# Substitutions in a minibinder against a DUF4276 family protein

The site on this DUF4276 family protein from Xanthomonadaceae is a mostly helical surface where acidic, basic and nonpolar side chains lie close together. A binder has to suit this mixed chemistry while making up for the water it displaces.

Target sequence: MIGIIVDGEGDYAAFKARYRTGVRVYRSDGPRGHLVSDEAIISGAKKQIEQLRKFGCEKIAIVTDLEDRKIHCSEFKLSCEARIRDSGYGDDVCIFVADRMLENWILADVAYLSTKKVYLKKVGRQKRYESTDGKSELKKLFEKGYDYSEIRHGQELFPLLRSDQAVKFSPSFATFIEELGLA

Starting minibinder, 67 residues: GVPELKRIIDALTNILFALLAQKHAAVASGDTEKAEETTAKIRELDAIRTRVKRIYPREKYAEEARQ

Backbone model:
Amino acid sequence: MIGIIVDGEGDYAAFKARYRTGVRVYRSDGPRGHLVSDEAIISGAKKQIEQLRKFGCEKIAIVTDLEDRKIHCSEFKLSCEARIRDSGYGDDVCIFVADRMLENWILADVAYLSTKKVYLKKVGRQKRYESTDGKSELKKLFEKGYDYSEIRHGQELFPLLRSDQAVKFSPSFATFIEELGLA
Amino acid sequence: GVPELKRIIDALTNILFALLAQKHAAVASGDTEKAEETTAKIRELDAIRTRVKRIYPREKYAEEARQ
């Protein structure tokens, strides 16, 4: 059993929709945004870590967004790992950082996703969207007359994402999938 | 093997945390040259750790599946 802790309502809905068995998804109590410190991210997940340990999760992963932080994604992840150790957690607690947000992970297979949803413009060739403003880029791919909704469309698109393809176009998603052994 | 991979990951993680502390100390003292040097070392070593971490869970889950 793997526990996953996310900090956004849209991320929560998307992860719950994608990971229905073998995974338990909780939402952290911490503040959101690019000004939130690594310490605040870890402390905001404390209650959820305790609950997931009691539930019997062997691995508990915090998933957070890089957003507008100027630090490299991997260095921010390392900073958060140091905070996890300083907080007294063991190897059962880890962290993954989306570069820059969940939408960048969705965009890593958007050519395929565009064949599945009428509200997406057809994308003929898969591109790399890592480190871009994923929300803005995904909004640009919506057909005229449709407005992107983080909660609705995240939970419709993220479950359809093919991890074996998306890992080729998003290094941060590849790290998440491969280190946890997820589909 | 899996125990060896975990030991390598743990050793690299300990070194990376020490380098992170060195970077923080350099920033606090205003030594921007040392902070940049340390950042480069962090990047290089973390790339190595990342490669090992991709192997570790795959081998662990494959071994468990055979049991």
């Amino acid at each position: 059993m793997i526990g996953i802790i996310v900090d956004g309502e849209g991320d929560y809905a998307a992860f719950k929709a994608r990971y229905r068995t073998g995974v338990r998804v909780y939402r952290s109590d911490g503040p959101r945004g690019h000004l939130v410190s690594d310490e605040a991210i870890i402390s905001g997940a404390k209650k959820q870590i305790e609950q997931l340990r009691k539930f019997g999760c062997e691995k508990i992963a915090i998933v957070t967004d890089l957003e507008d932080r100027k630090i490299h994604c991997s260095e921010f992840k390392l900073s958060c790992e140091a905070r996890i150790r300083d907080s007294g957690y063991g190897d059962d607690v880890c962290i993954f950082v989306a570069d820059r947000m969940l939408e960048n992970w969705i965009l890593a297979d958007v050519a395929y996703l565009s064949t599945k949803k009428v509200y997406l413009k057809k994308v003929g060739r898969q591109k790399r969207y890592e480190s871009t403003d994923g929300k803005s880029e995904l909004k640009k791919l919506f057909e005229k007359g449709y407005d992107y909704s983080e909660i609705r469309h995240g939970q419709e698109l993220f479950p359809l994402l093919r991890s074996d393809q998306a890992v080729k176009f998003s290094p941060s998603f590849a790290t998440f999938i491969e280190e946890l052994g997820l589909a | 093997g899996v125990p060896e991979l975990k030991r390598i990951i743990d050793a690299l993680t300990n070194i990376l945390f020490a380098l992170l502390a060195q970077k923080h100390a350099a920033v606090a003292s205003g030594d921007t040259e040392k902070a940049e040097e340390t950042t480069a070392k962090i990047r290089e070593l973390d790339a190595i750790r990342t490669r090992v971490k991709r192997i570790y869970p795959r081998e662990k889950y494959a071994e468990e599946a055979r049991q």

All structures and effects described here come from computational prediction of the interface, not from measurement.

1. Consider phenylalanine 17 to glutamate in the binder's first helix, where the ring lies against the target's Leu78, Glu81, Ala82 and Arg85. Does it raise, lower or preserve predicted binding? It lowers it sharply. Glu17 forms a salt bridge with Arg85 and contacts shift elsewhere, but these apparently cannot replace the ring's packing. The starting design remains the current lead.

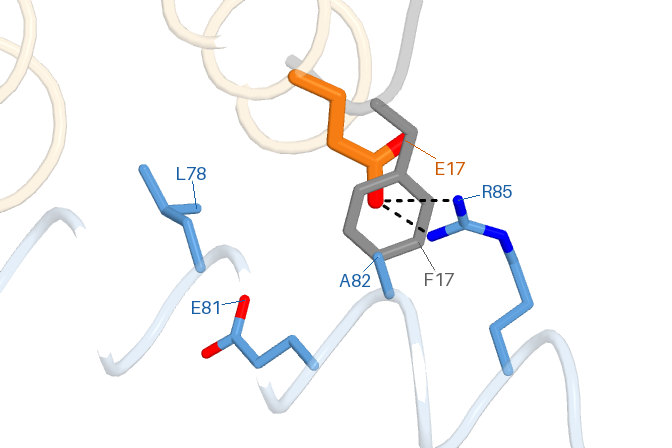
Phenylalanine 17 (gray) to glutamate (orange), with target Leu78, Glu81, Ala82 and Arg85 in blue. Here and below, any dashes link polar atoms that lie close in one sampled model; only those that persist from model to model count as bonds in the text.

2. Changing phenylalanine 17 to glycine, at that same patch, would impair recognition of the target: true or false? True, predicted recognition is severely impaired. No reliable bound arrangement emerges, probably because glycine leaves the patch uncovered and also tends to loosen helices.

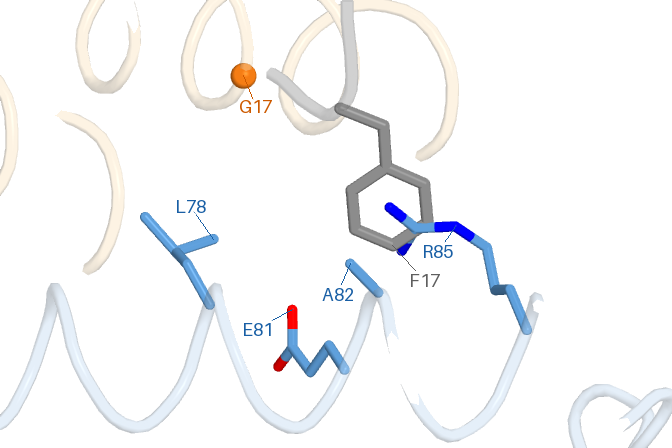
Phenylalanine 17 to glycine, with target Leu78, Glu81, Ala82 and Arg85.

3. Arg49, in the binder's second helix, pairs with target Glu81 while sitting near the like charge of target Lys77. How does binding shift, if at all, with arginine 49 to methionine? The prediction shifts far downward. The binder can no longer be placed with confidence, suggesting that the salt bridge outweighs any repulsion from Lys77.

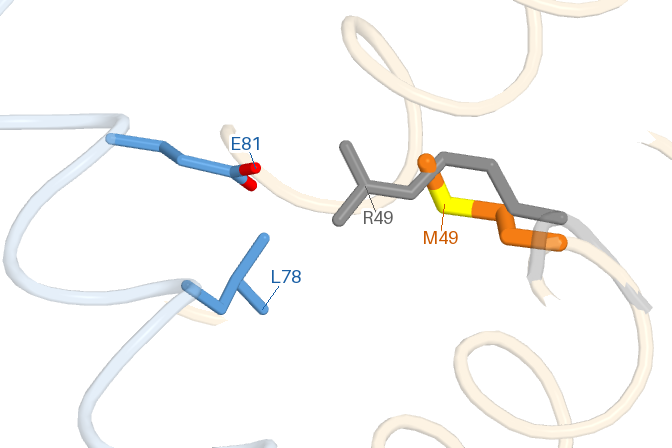
Arginine 49 to methionine, overlaid on the earlier design's pose, with target Leu78 and Glu81.

4. Asp46, also in the second helix, only grazes target Ser74. Relative to the current lead, would aspartate 46 to isoleucine be expected to raise or lower binding? Raise it, most likely. Ile46 rests against target Ser74 and Leu78, plausibly covering nonpolar surface that a carboxylate suits poorly. This candidate becomes the current lead.

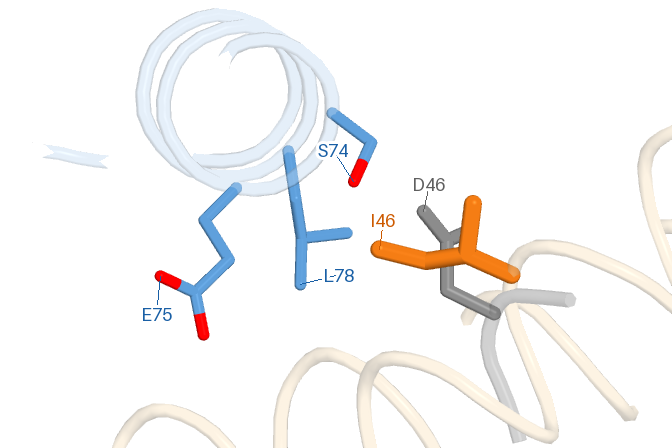
Aspartate 46 to isoleucine, with target Ser74, Glu75 and Leu78.

5. Does phenylalanine 17 to aspartate, replacing the ring over target Leu78, Glu81, Ala82 and Arg85, give better affinity than the current lead has? No, predicted affinity is much poorer. Asp17 makes a salt bridge with Arg85, but as with glutamate, an ion pair seems a poor exchange for broad nonpolar contact.

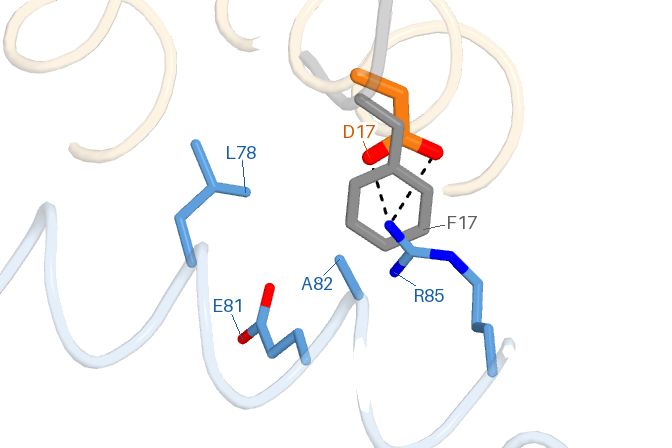
Phenylalanine 17 to aspartate, with target Leu78, Glu81, Ala82 and Arg85.

6. Consider isoleucine 46 to leucine, where the binder meets target Ser74 and Leu78. Does it raise, lower or preserve binding? Modelled binding is about the same. Leucine touches both residues too, so nonpolar bulk appears to matter more than where the side chain branches. The lead keeps Ile46.

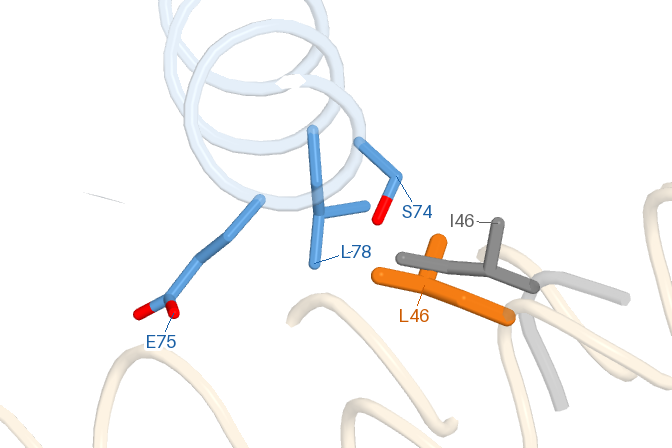
Isoleucine 46 to leucine, with target Ser74, Glu75 and Leu78.

7. Asp10, in the binder's first helix, sits near another acid, target Asp91. Is it true that aspartate 10 to lysine would impair recognition? No, predicted recognition stays steady. Lys10 finds no lasting partner, while binder Lys6 loses its salt bridge to Asp91 and binder Leu20 leaves target Leu78. These losses may cancel the relief from repulsion, and Asp10 stays.

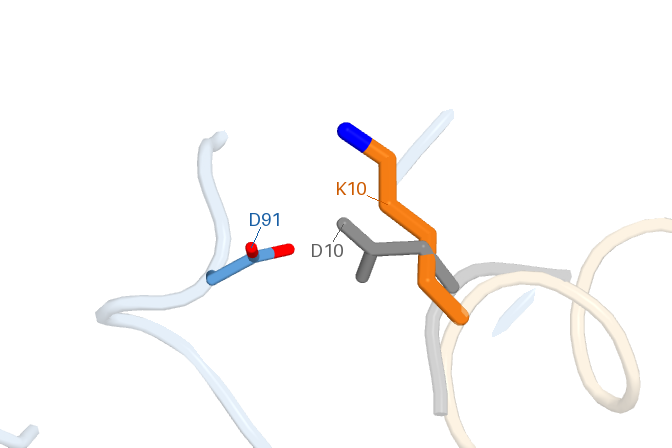
Aspartate 10 to lysine, with target Asp91.

8. Lys34, in the binder's second helix, has no persistent contact with the target. How does binding shift, if at all, with lysine 34 to leucine? Computed binding hardly moves. Leucine makes no steady contact either, consistent with a position outside the interface, and is not carried forward.

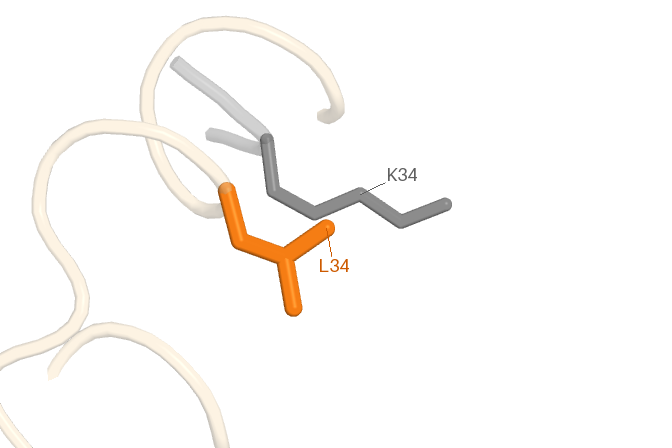
Lysine 34 to leucine, with no target residue near enough to draw.

9. Pro57, in the second helix of the current lead, lightly brushes target Glu178 and Glu179. Would proline 57 to lysine be expected to raise or lower binding? Raise it, most likely. Lys57 lies along Glu179 and hydrogen-bonds to its backbone. Binder Leu20 gains contact with target Ser79, although binder Lys53 loses its salt bridge to target Glu81 and binder Arg54 its packing against Glu178. The closer fit to Glu179 may explain the gain, as may removing proline from a helix. This candidate becomes the current lead.

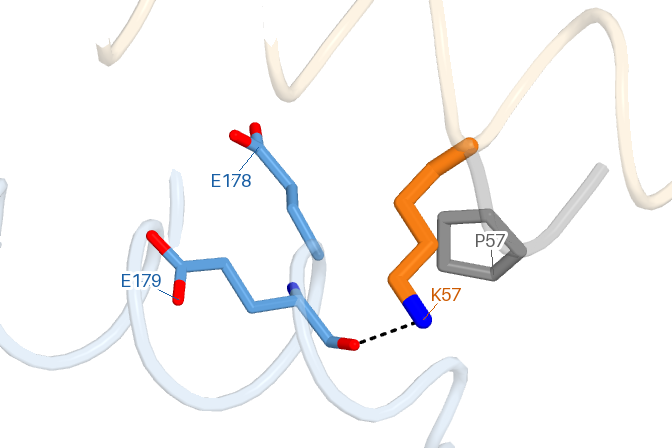
Proline 57 to lysine, with target Glu178 and Glu179.

10. Arg43, in the binder's second helix, leans on target His72 in a loop. Does arginine 43 to leucine give better affinity than the current lead has? No, predicted affinity is about equal. Leucine keeps the His72 contact, which suggests that the charge is dispensable. Arg43 is retained.

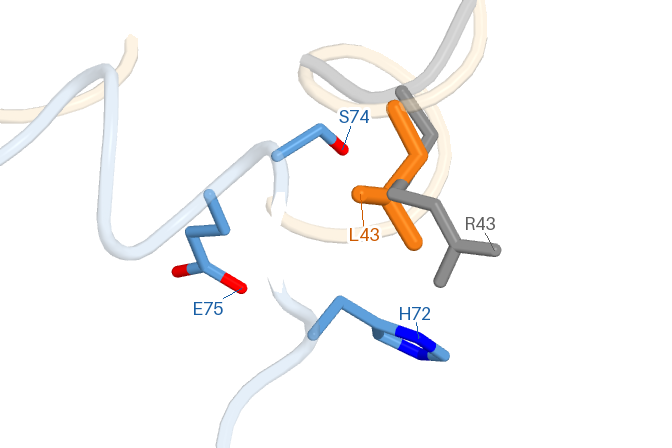
Arginine 43 to leucine, with target His72, Ser74 and Glu75.

11. Consider isoleucine 46 to alanine, at the contact with target Ser74 and Leu78. Does it raise, lower or preserve predicted binding? It lowers it greatly. Ala46 scarcely reaches Ser74 and misses Leu78. Farther along, binder Lys57 loses its hold on target Glu179, while binder Arg54 regains packing against target Glu178. A methyl group is probably too small to fill the space and keep this helix seated.

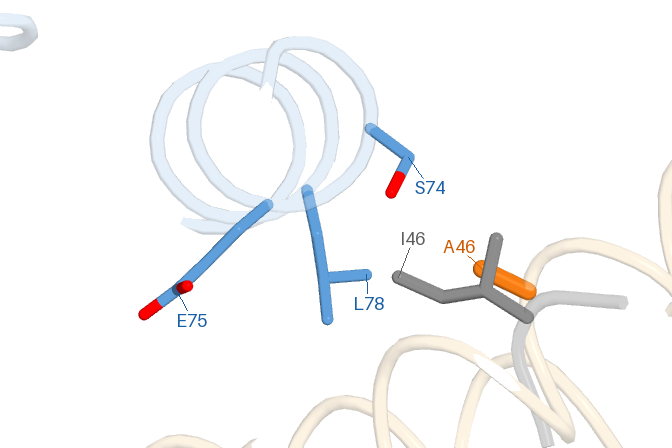
Isoleucine 46 to alanine, with target Ser74, Glu75 and Leu78.

12. Changing arginine 43 to lysine, where the binder touches target His72, would impair recognition: true or false? False, modelled recognition holds steady. Lys43 has no stable target contact, so touching His72 appears to contribute little. The lead is unchanged.

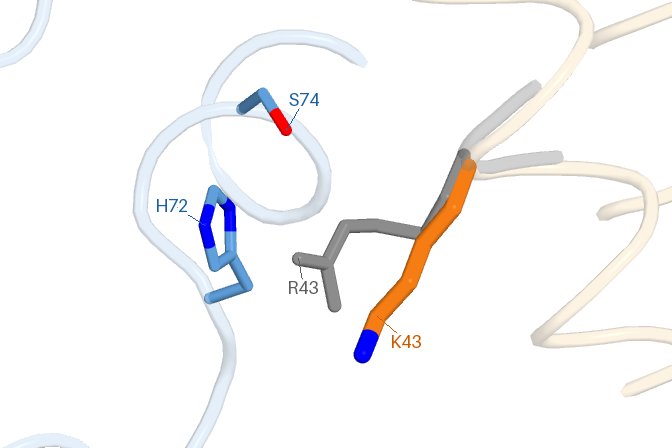
Arginine 43 to lysine, with target His72 and Ser74.

13. Asn14, in the binder's first helix, hydrogen-bonds to target Arg85. Which way, if either, does binding move with asparagine 14 to alanine? The prediction stays about level. Alanine gives up the contact, perhaps cheaply because water can satisfy an exposed arginine. The lead keeps Asn14.

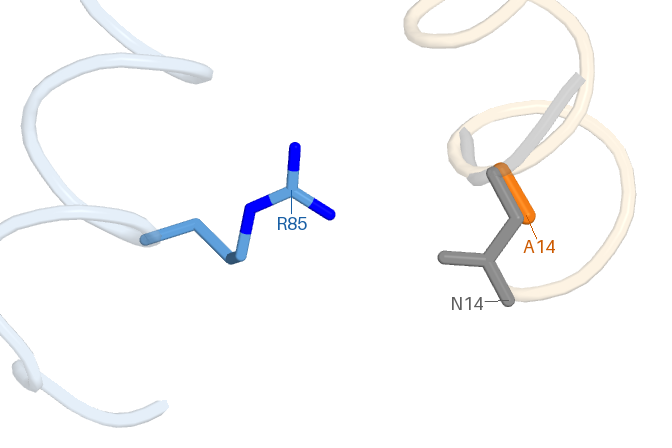
Asparagine 14 to alanine, with target Arg85.

14. Leu16, in the binder's first helix, presses against target Leu78. Relative to the current lead, would leucine 16 to lysine be expected to raise or lower binding? Lower it, and by a wide margin. The prediction settles on no dependable complex, plausibly because burying a charge against Leu78 is costly.

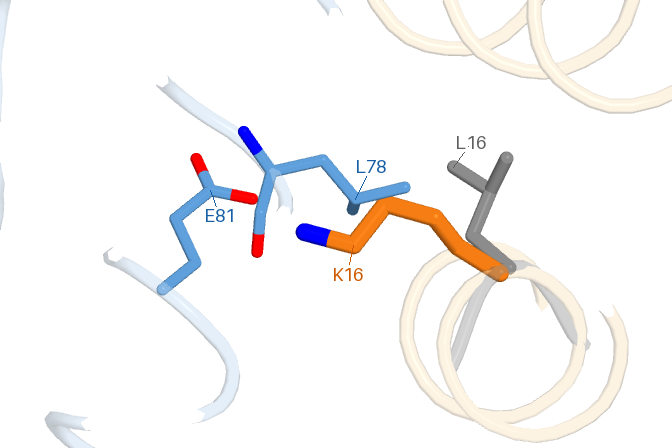
Leucine 16 to lysine, overlaid on the earlier design's pose, with target Leu78 and Glu81.

15. Does arginine 49 to leucine, replacing the side chain that pairs with target Glu81 near Lys77, give better affinity than the current lead has? No, computed affinity is far poorer. As with methionine, the binder's placement becomes uncertain, suggesting that nonpolar bulk cannot stand in for the salt bridge.

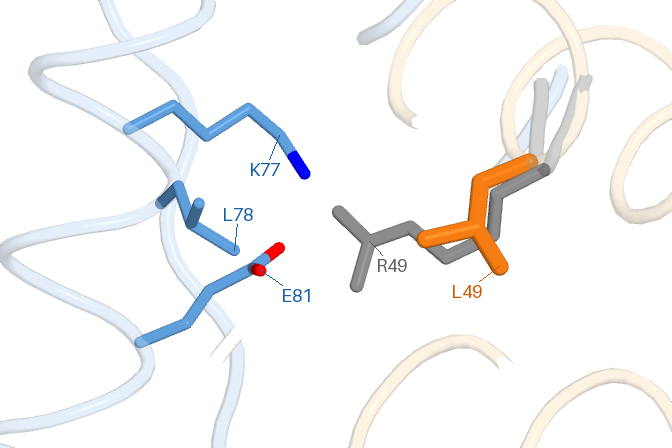
Arginine 49 to leucine, overlaid on the earlier design's pose, with target Lys77, Leu78 and Glu81.

16. Consider phenylalanine 17 to arginine, where the ring covers target Leu78, Glu81, Ala82 and Arg85. Does it raise, lower or preserve predicted binding? It lowers it steeply. Arg17 touches only Arg85, bringing like charges together. Repulsion may contribute, but loss of the ring's packing is the likely cause shared by all the substitutions here.

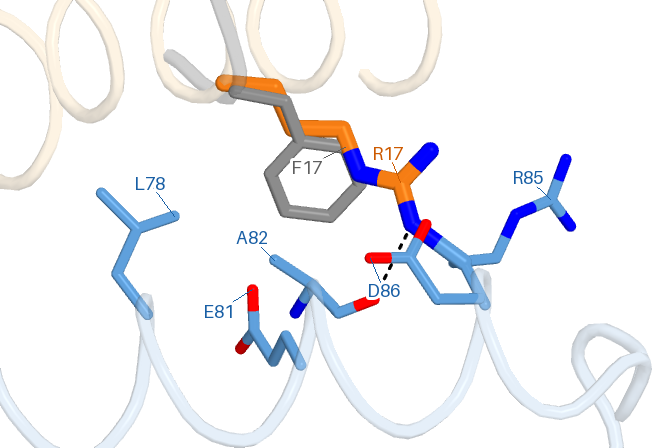
Phenylalanine 17 to arginine, with target Leu78, Glu81, Ala82, Arg85 and Asp86.

17. Binder Lys57 lies against target Glu179 and hydrogen-bonds to its backbone. Is it true that lysine 57 to tyrosine would impair recognition? No, recognition is predicted to improve. Tyr57 spans target Glu178 and Glu179, and binder Tyr61 now rests on Glu179 and bonds to its backbone. Binder Lys53 recovers its salt bridge with target Glu81, while binder Leu20 leaves target Ser79. The broad ring probably seats this end of the helix better. This candidate becomes the current lead.

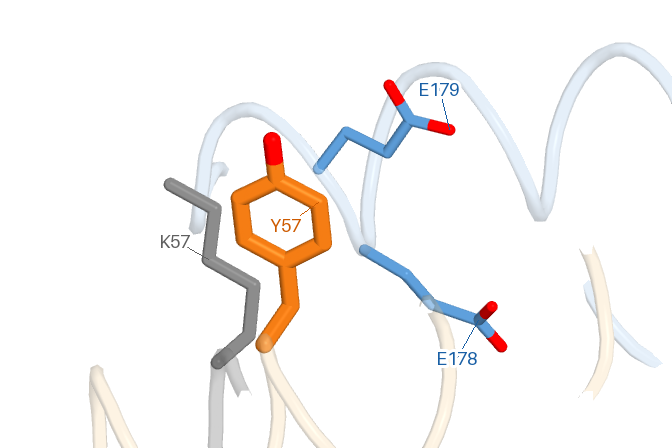
Lysine 57 to tyrosine, with target Glu178 and Glu179.

18. Binder Arg49 still pairs with target Glu81, close to target Lys77. Does arginine 49 to glutamate give better affinity than the current lead has? No, predicted affinity is poorer. Glu49 finds no steady partner, and binder Lys53 loses its bridge to Glu81 and its packing against target Glu179. Lost pairing with Glu81 is again the likely cause. The contacts do not explain why the drop is smaller than with methionine or leucine, which are tested on different leads.

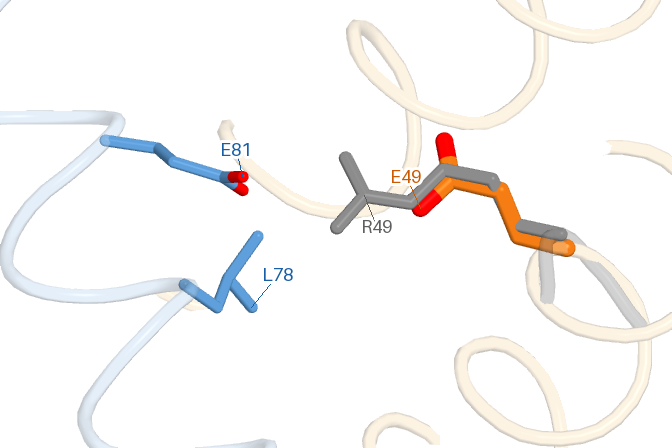
Arginine 49 to glutamate, with target Leu78 and Glu81.

The best design overall is candidate 17, which differs from the start by aspartate 46 to isoleucine and proline 57 to tyrosine. It is predicted to bind far better than the start, with a confidently modelled interface.

Its sequence: GVPELKRIIDALTNILFALLAQKHAAVASGDTEKAEETTAKIRELIAIRTRVKRIYYREKYAEEARQ

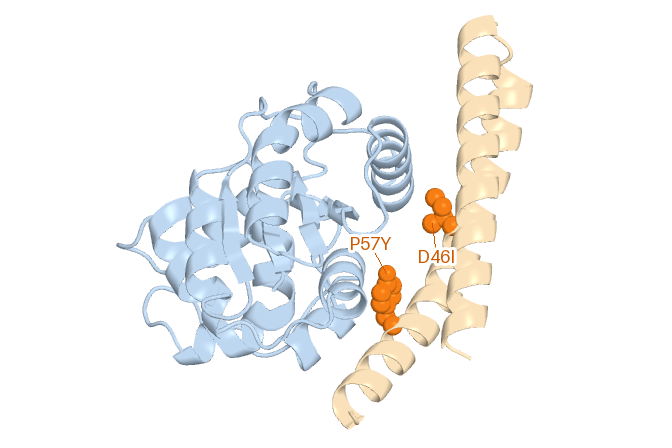
The final complex, with the target pale blue, the binder pale orange, and binder Ile46 and Tyr57 as orange spheres.

The predictions favor a binder that surrounds target Leu78 with sizeable nonpolar side chains: leucine at binder position 16, phenylalanine at 17, and isoleucine or leucine at 46. Beside that patch they favor arginine at 49, paired with target Glu81. At 57 they prefer tyrosine over lysine, and lysine over proline, suggesting that even the acidic surface of target Glu178 and Glu179 rewards packing. Binder positions 10, 14, 34 and 43 tolerate the substitutions tried, without gain.

The predictions argue against placing charge at 16, 17 or 46, even where a salt bridge can form, against shrinking 17 or 46, and against making 49 nonpolar or acidic.